Designing an antibody Fv against a CheY-like receiver domain

The target is a CheY chemotaxis protein or CheY-like receiver (REC) domain from an unclassified Pseudomonas: MHSLNVLIIEEHPAQVLHLHQALNACGVFNVRVAEGVTALAQALKGGWAPDIALVDSRCDRTLVGALLEYPPQMSLIVRGEGRASPLELKARKEGIRVLGTLPLQPATRPLHAMLEHYRQTTPRAPKG

The starting Fv, with VH and VL each numbered sequentially, is: VH: QVQLVQSGAEVKKPGASVKVSCKASGYTFTQSTIHWVRQAPGQGLEWIGKIIILLDIPHFNQKFEDRATLTVDRSTSTVYMELSSLRSEDTAVYYCAKARYTRLDYWGQGTTVTVSS VL: DIQMTQSPSSLSASVGDRVTITCRTSGNIDNFLAWYQQKPGKAPKLLIYNAKTLEDAVPSRFSGSGSGTDYTLTISSLQPEDFATYYCQHMYTNPVTFGGGTKVEIK

Structure prediction before any mutation:
């Protein structure tokens, strides 16, 4: 868990705080946040590569589209109300790995289970 | 209809630089990444690098990192690839290609760059 | 860097033959693999992505299979227009790399 790089794509400060705290409770401390294009570009500078992006299903599609072009091994966790959001369906159709969907304010245990599933099933990128 | 149109053929001497353009049309320019791939005569395909248009973030094959530059002009929907300190082994056809997530779905027509003394 | 080893480097086959081209990778690429066809003097053309998904307008005689580090492109009944060089390519991590190519010649 401590080696995972997790990116939060969220515009709402209270949601960002909740997600950051939930990730820390799961043992994930390499966390960056992007609320828009400028912040996303800054979060990805210096060769930092996310393993997982937590994406609000209501986020700007252009922003999410650009993120999905960045590292092909990155996986998504989609946050939203209800299942089969347009974002999730499009990502799966294009062959992008989606670990699953969580509520907008996920509890720690479901989040931890999803992160552990990622670590157990996802091939690690070769050393650089 | 998605289209990538590249600049014309170039003849260069060793040590010079070349700048190849790739003008995109038929889609929202910022929705994709542009890759650059070259092919020396009788050889296979070699990846040079890519640029994530919306983020203005380039990535390079380490082989080219010291000599290649990728830039974007959003007002003309054009990507530029510049390769400096040219040598004869840089003689190739240079392609730009549009990415769609995990694949390169549209390719430019290619630009022949010849490096000779 | 992930190395892509494509075999054979060339083959000759008759119209109607089943042709199989393999691509082996030095590390697991989790099906982030594409196949391209290139005819002389032209840019490559996408055939298959995500290892098994056929690109629009590509004939159904083309198919992809495999996983992990071993991938296969199959042409079920070779046609005269399939004379070309075929490349595999991964897009799992940077740098993107291509296989060395397989030249398919019609007898």
């Amino acid at each position: 868990m401590h080696s995972l790089n997790v990116l939060i794509i969220e515009e709402h400060p209270a949601q960002v705080l909740h997600l950051h705290q939930a990730l820390n409770a799961c043992g994930v401390f390499n966390v960056r946040v992007a609320e828009g294009v400028t912040a996303l570009a800054q979060a990805l500078k210096g060769g930092w590569a996310p393993d997982i992006a937590l994406v609000d299903s209501r986020c700007d599609r252009t922003l999410v589209g650009a993120l999905l072009e960045y590292p092909p091994q990155m996986s998504l966790i989609v946050r939203g109300e209800g299942r089969a959001s347009p974002l999730e369906l499009k990502a799966r159709k294009e062959g992008i790995r989606v670990l699953g969907t969580l509520p907008l304010q996920p509890a720690t245990r479901p989040l931890h289970a999803m992160l552990e599933h990622y670590r157990q099933t996802t091939p690690r990128a070769p050393k650089g | 209809q998605v289209q990538l149109v590249q600049s014309g053929a170039e003849v260069k001497k060793p040590g010079a630089s070349v700048k190849v353009s790739c003008k995109a049309s038929g889609y929202t320019f910022t929705q994709s990444t542009i890759h650059w791939v070259r092919q020396a005569p009788g050889q296979g395909l070699e990846w040079i690098g890519k640029i994530i248009i919306l983020l203005d973030i380039p990535h390079f094959n380490q082989k080219f990192e010291d000599r290649a530059t990728l830039t974007v002009d959003r007002s003309t929907s054009t990507v530029y690839m510049e390769l400096s300190s040219l040598r004869s082994e840089d003689t190739a056809v240079y392609y730009c290609a549009k990415a769609r997530y995990t694949r390169l779905d549209y390719w430019g027509q290619g630009t022949t760059v010849t490096v000779s003394s | 860097d992930i190395q892509m080893t494509q075999s054979p480097s060339s083959l000759s086959a008759s119209v109607g033959d089943r042709v199989t081209i393999t691509c082996r990778t030095s590390g697991n690429i989790d099906n982030f693999l594409a196949w391209y066809q290139q005819k002389p003097g032209k840019a490559p053309k996408l055939l298959i992505y995500n290892a098994k998904t056929l690109e629009d307008a590509v004939p159904s005689r083309f198919s992809g299979s495999g996983s992990g580090t071993d991938y296969t492109l199959t042409i079920s009944s070779l046609q005269p227009e399939d004379f070309a060089t075929y490349y595999c390519q991964h897009m799992y991590t940077n740098p993107v790399t291509f296989g060395g190519g397989t030249k398919v010649e019609i007898k």

All structures and binding effects described here are computed predictions, and none has been measured.

Round 1. With I52F in CDR-H2 of VH, the Fv is predicted to bind more weakly than the starting design. The change replaces a branched aliphatic side chain with a larger, flat aromatic one. Neither version can be placed on the target with confidence, so no contact explains the difference. The starting design is kept.

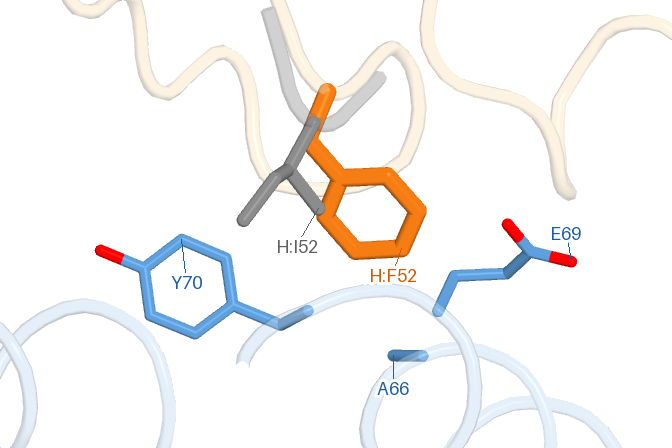
VH I52F near target Ala66, Glu69 and Tyr70, with the old side chain in gray, the new one in orange and target residues in blue. In every panel, a dashed line is a polar contact in that particular model; the text follows the consensus of the predictions, so the two can differ.

Round 2. N50D in CDR-L2 of VL gives weaker predicted binding. Aspartate has nearly the shape of asparagine, but carries a negative charge and lacks the amide's hydrogen bond donor. The binding geometry is uncertain both before and after, so we cannot tell which difference matters. The change is dropped.

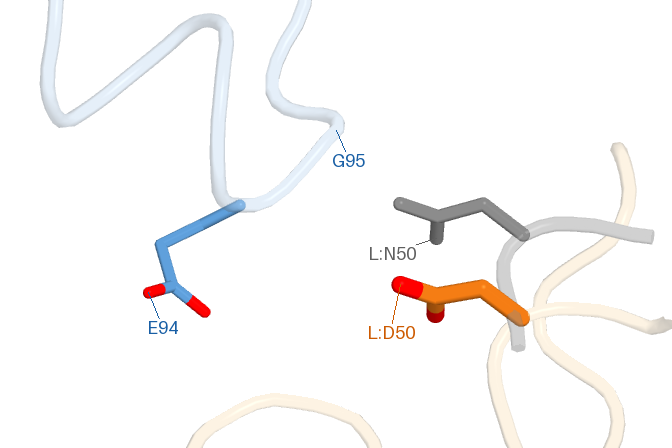
VL N50D with target Glu94 and Gly95.

Round 3. Y101D in CDR-H3 of VH is predicted to bind more weakly. A large aromatic side chain gives way to a short acidic one, which is costly to bury. There is still no reliable model of the complex to test that explanation against, and the starting design remains the best design so far.

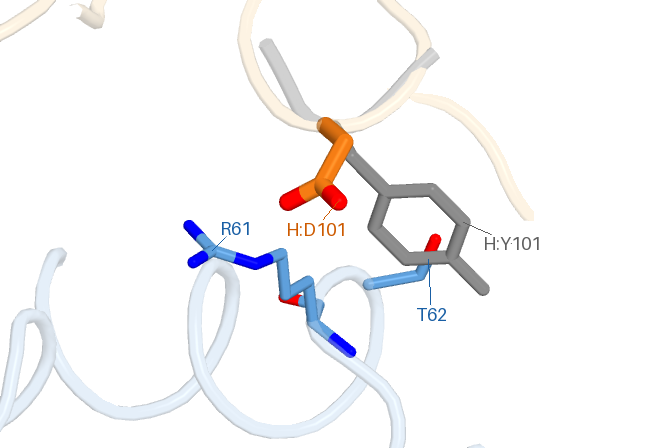
VH Y101D with target Arg61 and Thr62, the old binder laid onto the new pose.

Round 4. When VH Y101N/VL F32K are made together, predicted binding is stronger. Where there was no dependable pose, a defined interface now appears. VH Asn101 hydrogen bonds to the backbone of target Leu68 and rests against target Ile96. VL Lys32, in CDR-L1, hydrogen bonds to the backbone of target Gly95. Both new side chains can donate to exposed carbonyl oxygens, which may help fix the Fv in place, but this round cannot divide the credit between them. Both changes are carried forward.

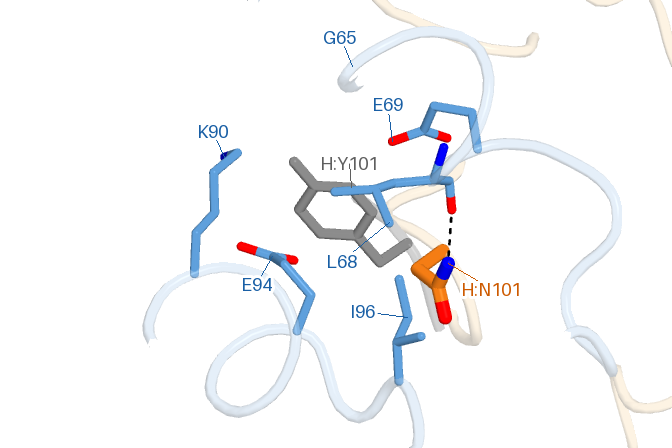
VH Y101N with target Gly65, Leu68, Glu69, Lys90, Glu94 and Ile96.

Round 5. M91D in CDR-L3 of VL weakens predicted binding relative to the round 4 design. VL Met91 only grazes target Pro72, yet with aspartate the pose becomes uncertain. So small a contact hardly explains the result. One possibility is that a charge is poorly tolerated here, beside a nonpolar ring, or that the methionine supports its own loop. Methionine stays.

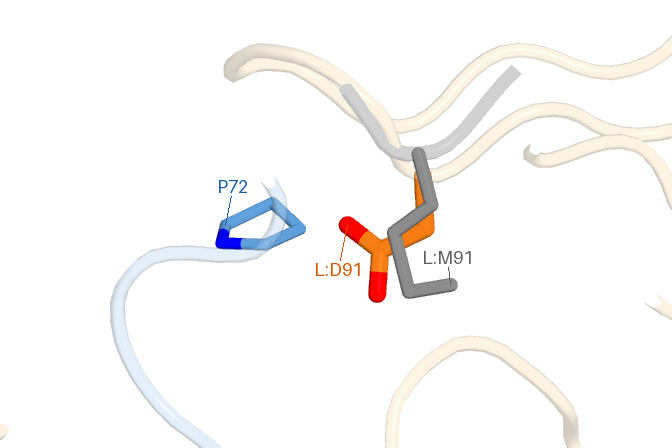
VL M91D with target Pro72.

Round 6. The pair VH T33N/VL Y92Q is predicted to bind much more weakly. Beforehand, VH Thr33 in CDR-H1 lightly touches target Glu69. VL Tyr92 in CDR-L3 lies against target Gln73 and Ala125 and hydrogen bonds to the backbone of target Pro123. Afterward, the Fv has no reliable placement. Losing the broad aromatic surface is a plausible cause, but the VH change could also be responsible. Neither is kept.

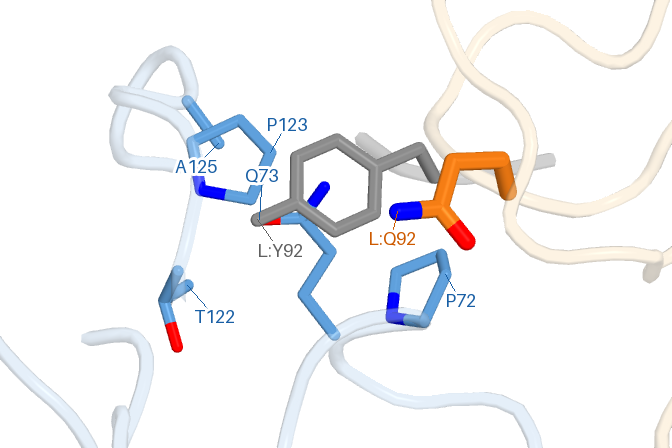
VL Y92Q with target Pro72, Gln73, Thr122, Pro123 and Ala125.

Round 7. For D30N in CDR-L1 of VL, predicted binding is weaker. VL Asp30 sits against target Pro123, while the asparagine variant yields no trustworthy pose. The two side chains are almost the same size, which suggests that charge or hydrogen bonding matters here, although the proline contact does not show why. Aspartate is retained.

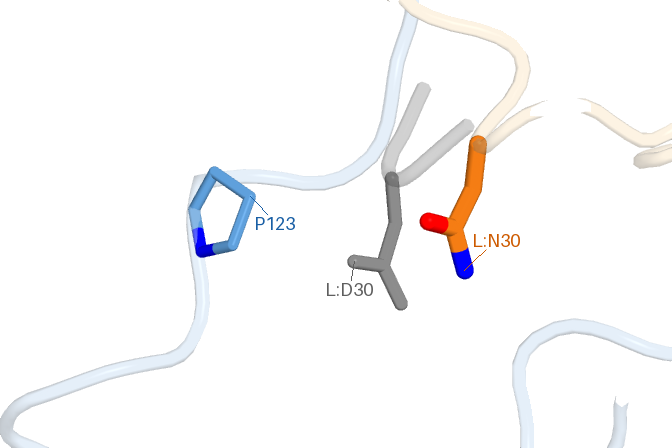
VL D30N with target Pro123.

Round 8. N50K in VL leaves predicted binding about the same. VL Asn50 only brushes target Glu94 and Gly95, whereas the longer lysine hydrogen bonds to the backbone of target Lys93 and packs against Gly95. Elsewhere, VH Thr33 gains a hydrogen bond to target Glu69, VH Lys50 gains one to that residue's backbone, and VH Ile57 meets target Tyr70. However, VH Arg100 loses its salt bridge to target Glu94. The gains and the loss may cancel, a reminder that new contacts need not improve a design. The round 4 design stands.

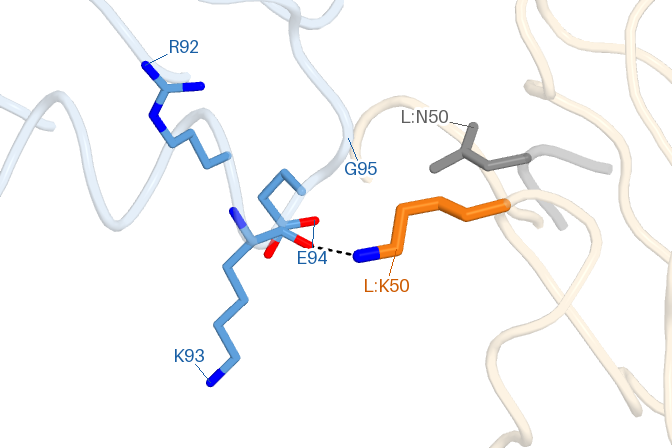
VL N50K with target Arg92, Lys93, Glu94 and Gly95.

Round 9. With A99S in CDR-H3 of VH, the Fv is predicted to bind more tightly. VH Ala99 makes only marginal contact with target Glu69, while serine hydrogen bonds to it. VH Thr33 and VH Ile52 also settle against this glutamate, although VH Asn101 loses its bond to the backbone of target Leu68. A carboxylate enclosed by an interface needs donors to replace the water it sheds, and serine probably supplies one with little added bulk. This becomes the best design so far.

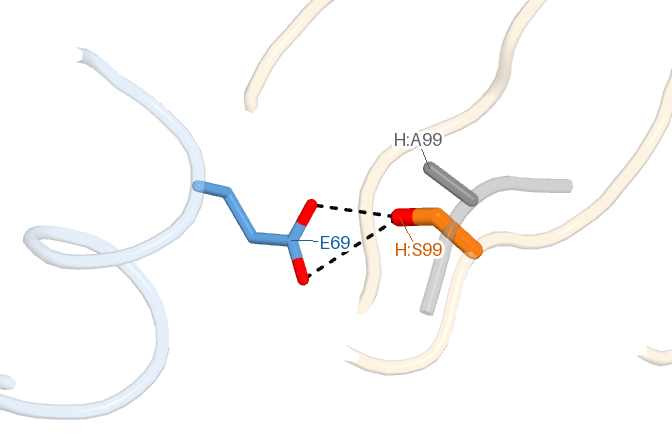
VH A99S with target Glu69.

Round 10. N101Y in VH, which restores the original tyrosine, makes predicted binding much stronger. VH Asn101 packs against target Glu94 and Ile96, and its backbone hydrogen bonds to target Glu69. Tyrosine keeps these contacts, extends the packing to target Gly65, Leu68 and Glu69, and adds a backbone hydrogen bond to target Gln73. The ring appears to fill space between two helical stretches of the target that asparagine leaves open. In hindsight, VL F32K may have driven the gain in round 4, although VH Ser99 has been added since and could affect the comparison. Tyrosine is carried forward.

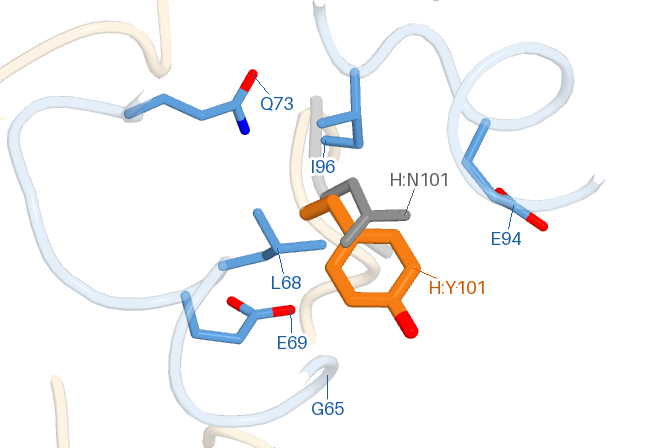
VH N101Y with target Gly65, Leu68, Glu69, Gln73, Glu94 and Ile96.

Round 11. L55A in CDR-H2 of VH is predicted to bind much more weakly than the round 10 design. VH Leu55 covers a nonpolar helical patch formed by target Leu40, Ala41 and Ala66. Alanine reaches only target Ala41 and Leu44, and the interface shifts. VH Gln31 loses its hydrogen bond to target Thr62, VH Thr33 loses its packing on target Glu69, and VH Lys50 loses its bond to the Glu69 backbone. New contacts from VH Thr102 and VL Lys32 to target Pro72 do not compensate. Leucine seems to anchor this side of the interface, and it is kept.

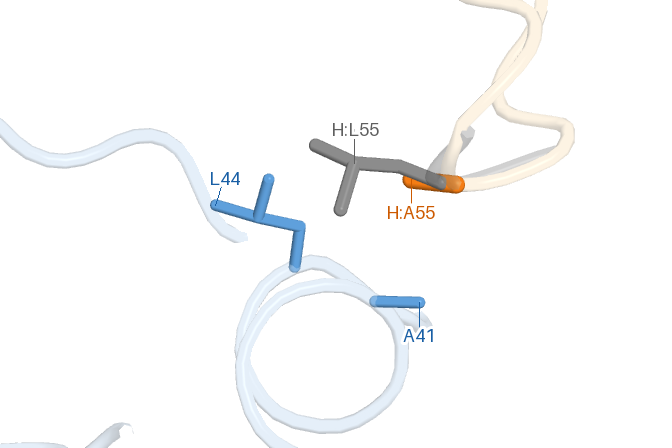
VH L55A with target Ala41 and Leu44, the old binder laid onto the new pose.

Round 12. Predicted binding is weaker with Y101V in VH. Valine still touches target Leu68, Glu94 and Ile96 and keeps the backbone hydrogen bond to target Glu69. It gives up the packing on target Gly65 and Glu69 and the bond to target Gln73. Nearby, VH Arg100 packs against target Glu94 but comes close to the like charge of target Lys93, and VL Asn50 loses its bond to the Glu94 backbone. Valine probably has suitable nonpolar character but too little reach, so tyrosine stays.

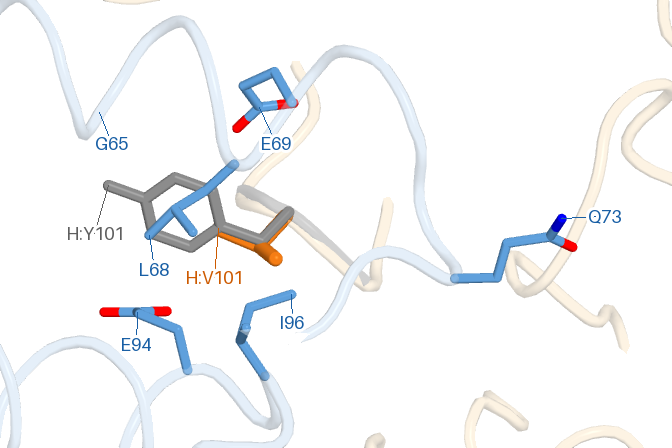
VH Y101V with target Gly65, Leu68, Glu69, Gln73, Glu94 and Ile96.

Round 13. Y101Q in VH leads to much weaker predicted binding. Glutamine hydrogen bonds to the backbone of target Gly65, keeps the backbone bond to target Glu69 and still contacts target Glu94 and Ile96. The tyrosine's packing on target Gly65, Leu68 and Glu69 disappears, as does the bond to target Gln73. VH Arg103 also loses its bond to the backbone of target Glu94. Taken with the aspartate, asparagine and valine variants, this suggests that the site rewards broad nonpolar contact more than a polar side chain's hydrogen bond. The change is discarded.

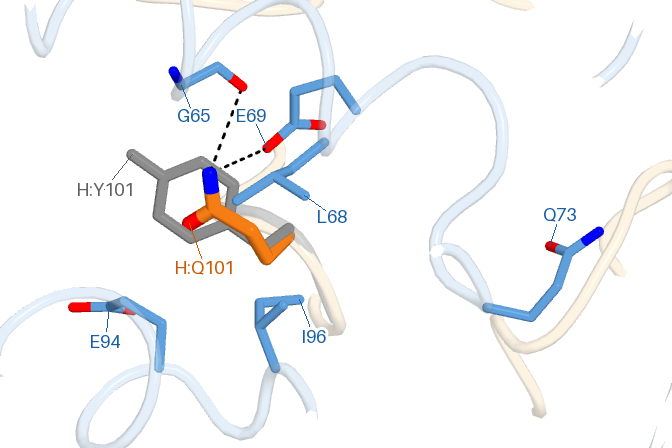
VH Y101Q with target Gly65, Leu68, Glu69, Gln73, Glu94 and Ile96.

Round 14. With Y92F in VL, predicted binding is essentially unchanged. Removing the hydroxyl removes the hydrogen bond to the backbone of target Pro123, while the backbone-to-backbone bond with target Gln73 survives. Phenylalanine packs against target Gln73, Pro123, Arg124 and Ala125, and VL Thr93 gains contact with Ala125. The hydroxyl thus appears dispensable when the ring remains, perhaps because packing makes up for it. With no clear gain, tyrosine is retained.

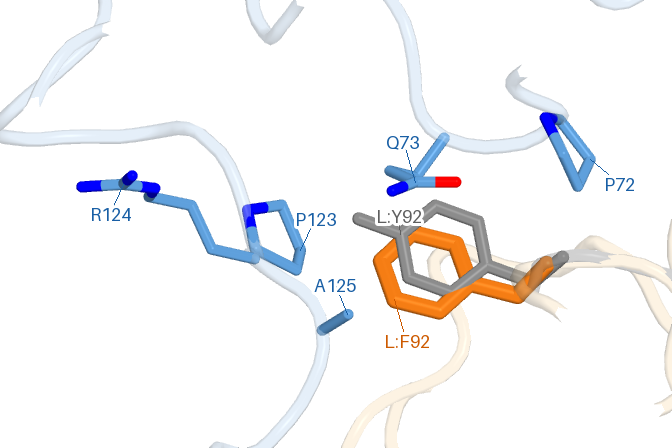
VL Y92F with target Pro72, Gln73, Pro123, Arg124 and Ala125.

The best design overall comes from round 10 and differs from the start only by VH A99S/VL F32K. It has a confidently modelled interface and is predicted to bind much more tightly than the starting Fv.

Its sequence is: VH: QVQLVQSGAEVKKPGASVKVSCKASGYTFTQSTIHWVRQAPGQGLEWIGKIIILLDIPHFNQKFEDRATLTVDRSTSTVYMELSSLRSEDTAVYYCAKSRYTRLDYWGQGTTVTVSS VL: DIQMTQSPSSLSASVGDRVTITCRTSGNIDNKLAWYQQKPGKAPKLLIYNAKTLEDAVPSRFSGSGSGTDYTLTISSLQPEDFATYYCQHMYTNPVTFGGGTKVEIK

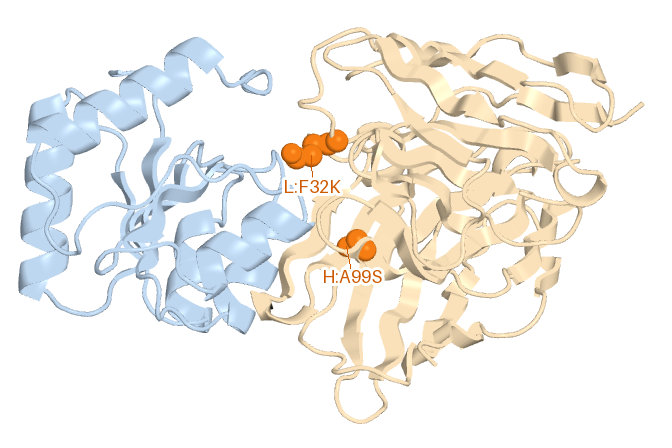
The whole final complex, with the target in pale blue, the binder in pale orange and side chains that differ from the start as orange spheres.

For this target, the predictions favor an interface centered on CDR-H3. VH 101 does best with a large aromatic side chain spanning target Gly65, Leu68, Glu69, Glu94 and Ile96, and VH 99 with a small hydroxyl that bonds to target Glu69. On one side, the nonpolar helical surface calls for a sizable hydrophobic residue at VH 55, flanked in the model by VH Ile52, Leu54 and Ile57. On the other, VH Arg100 and Arg103 form salt bridges with target Glu94, though neither was varied.

In VL, the predictions favor Lys32 as a donor to the backbone of target Gly95, bearing in mind that it was never tested alone. They also favor Asp30, which forms a salt bridge with target Arg97 in the final model. Either tyrosine or phenylalanine serves at VL 92, beside target Gln73 and Pro123.

They argue against shrinking VH Leu55, putting smaller or more polar side chains at VH 101, neutralizing VL Asp30, or combining VH T33N/VL Y92Q. Aspartate at VL 91 is also disfavored, as are aspartate at VL 50 and phenylalanine at VH 52, though those last two were tried only before a reliable pose existed.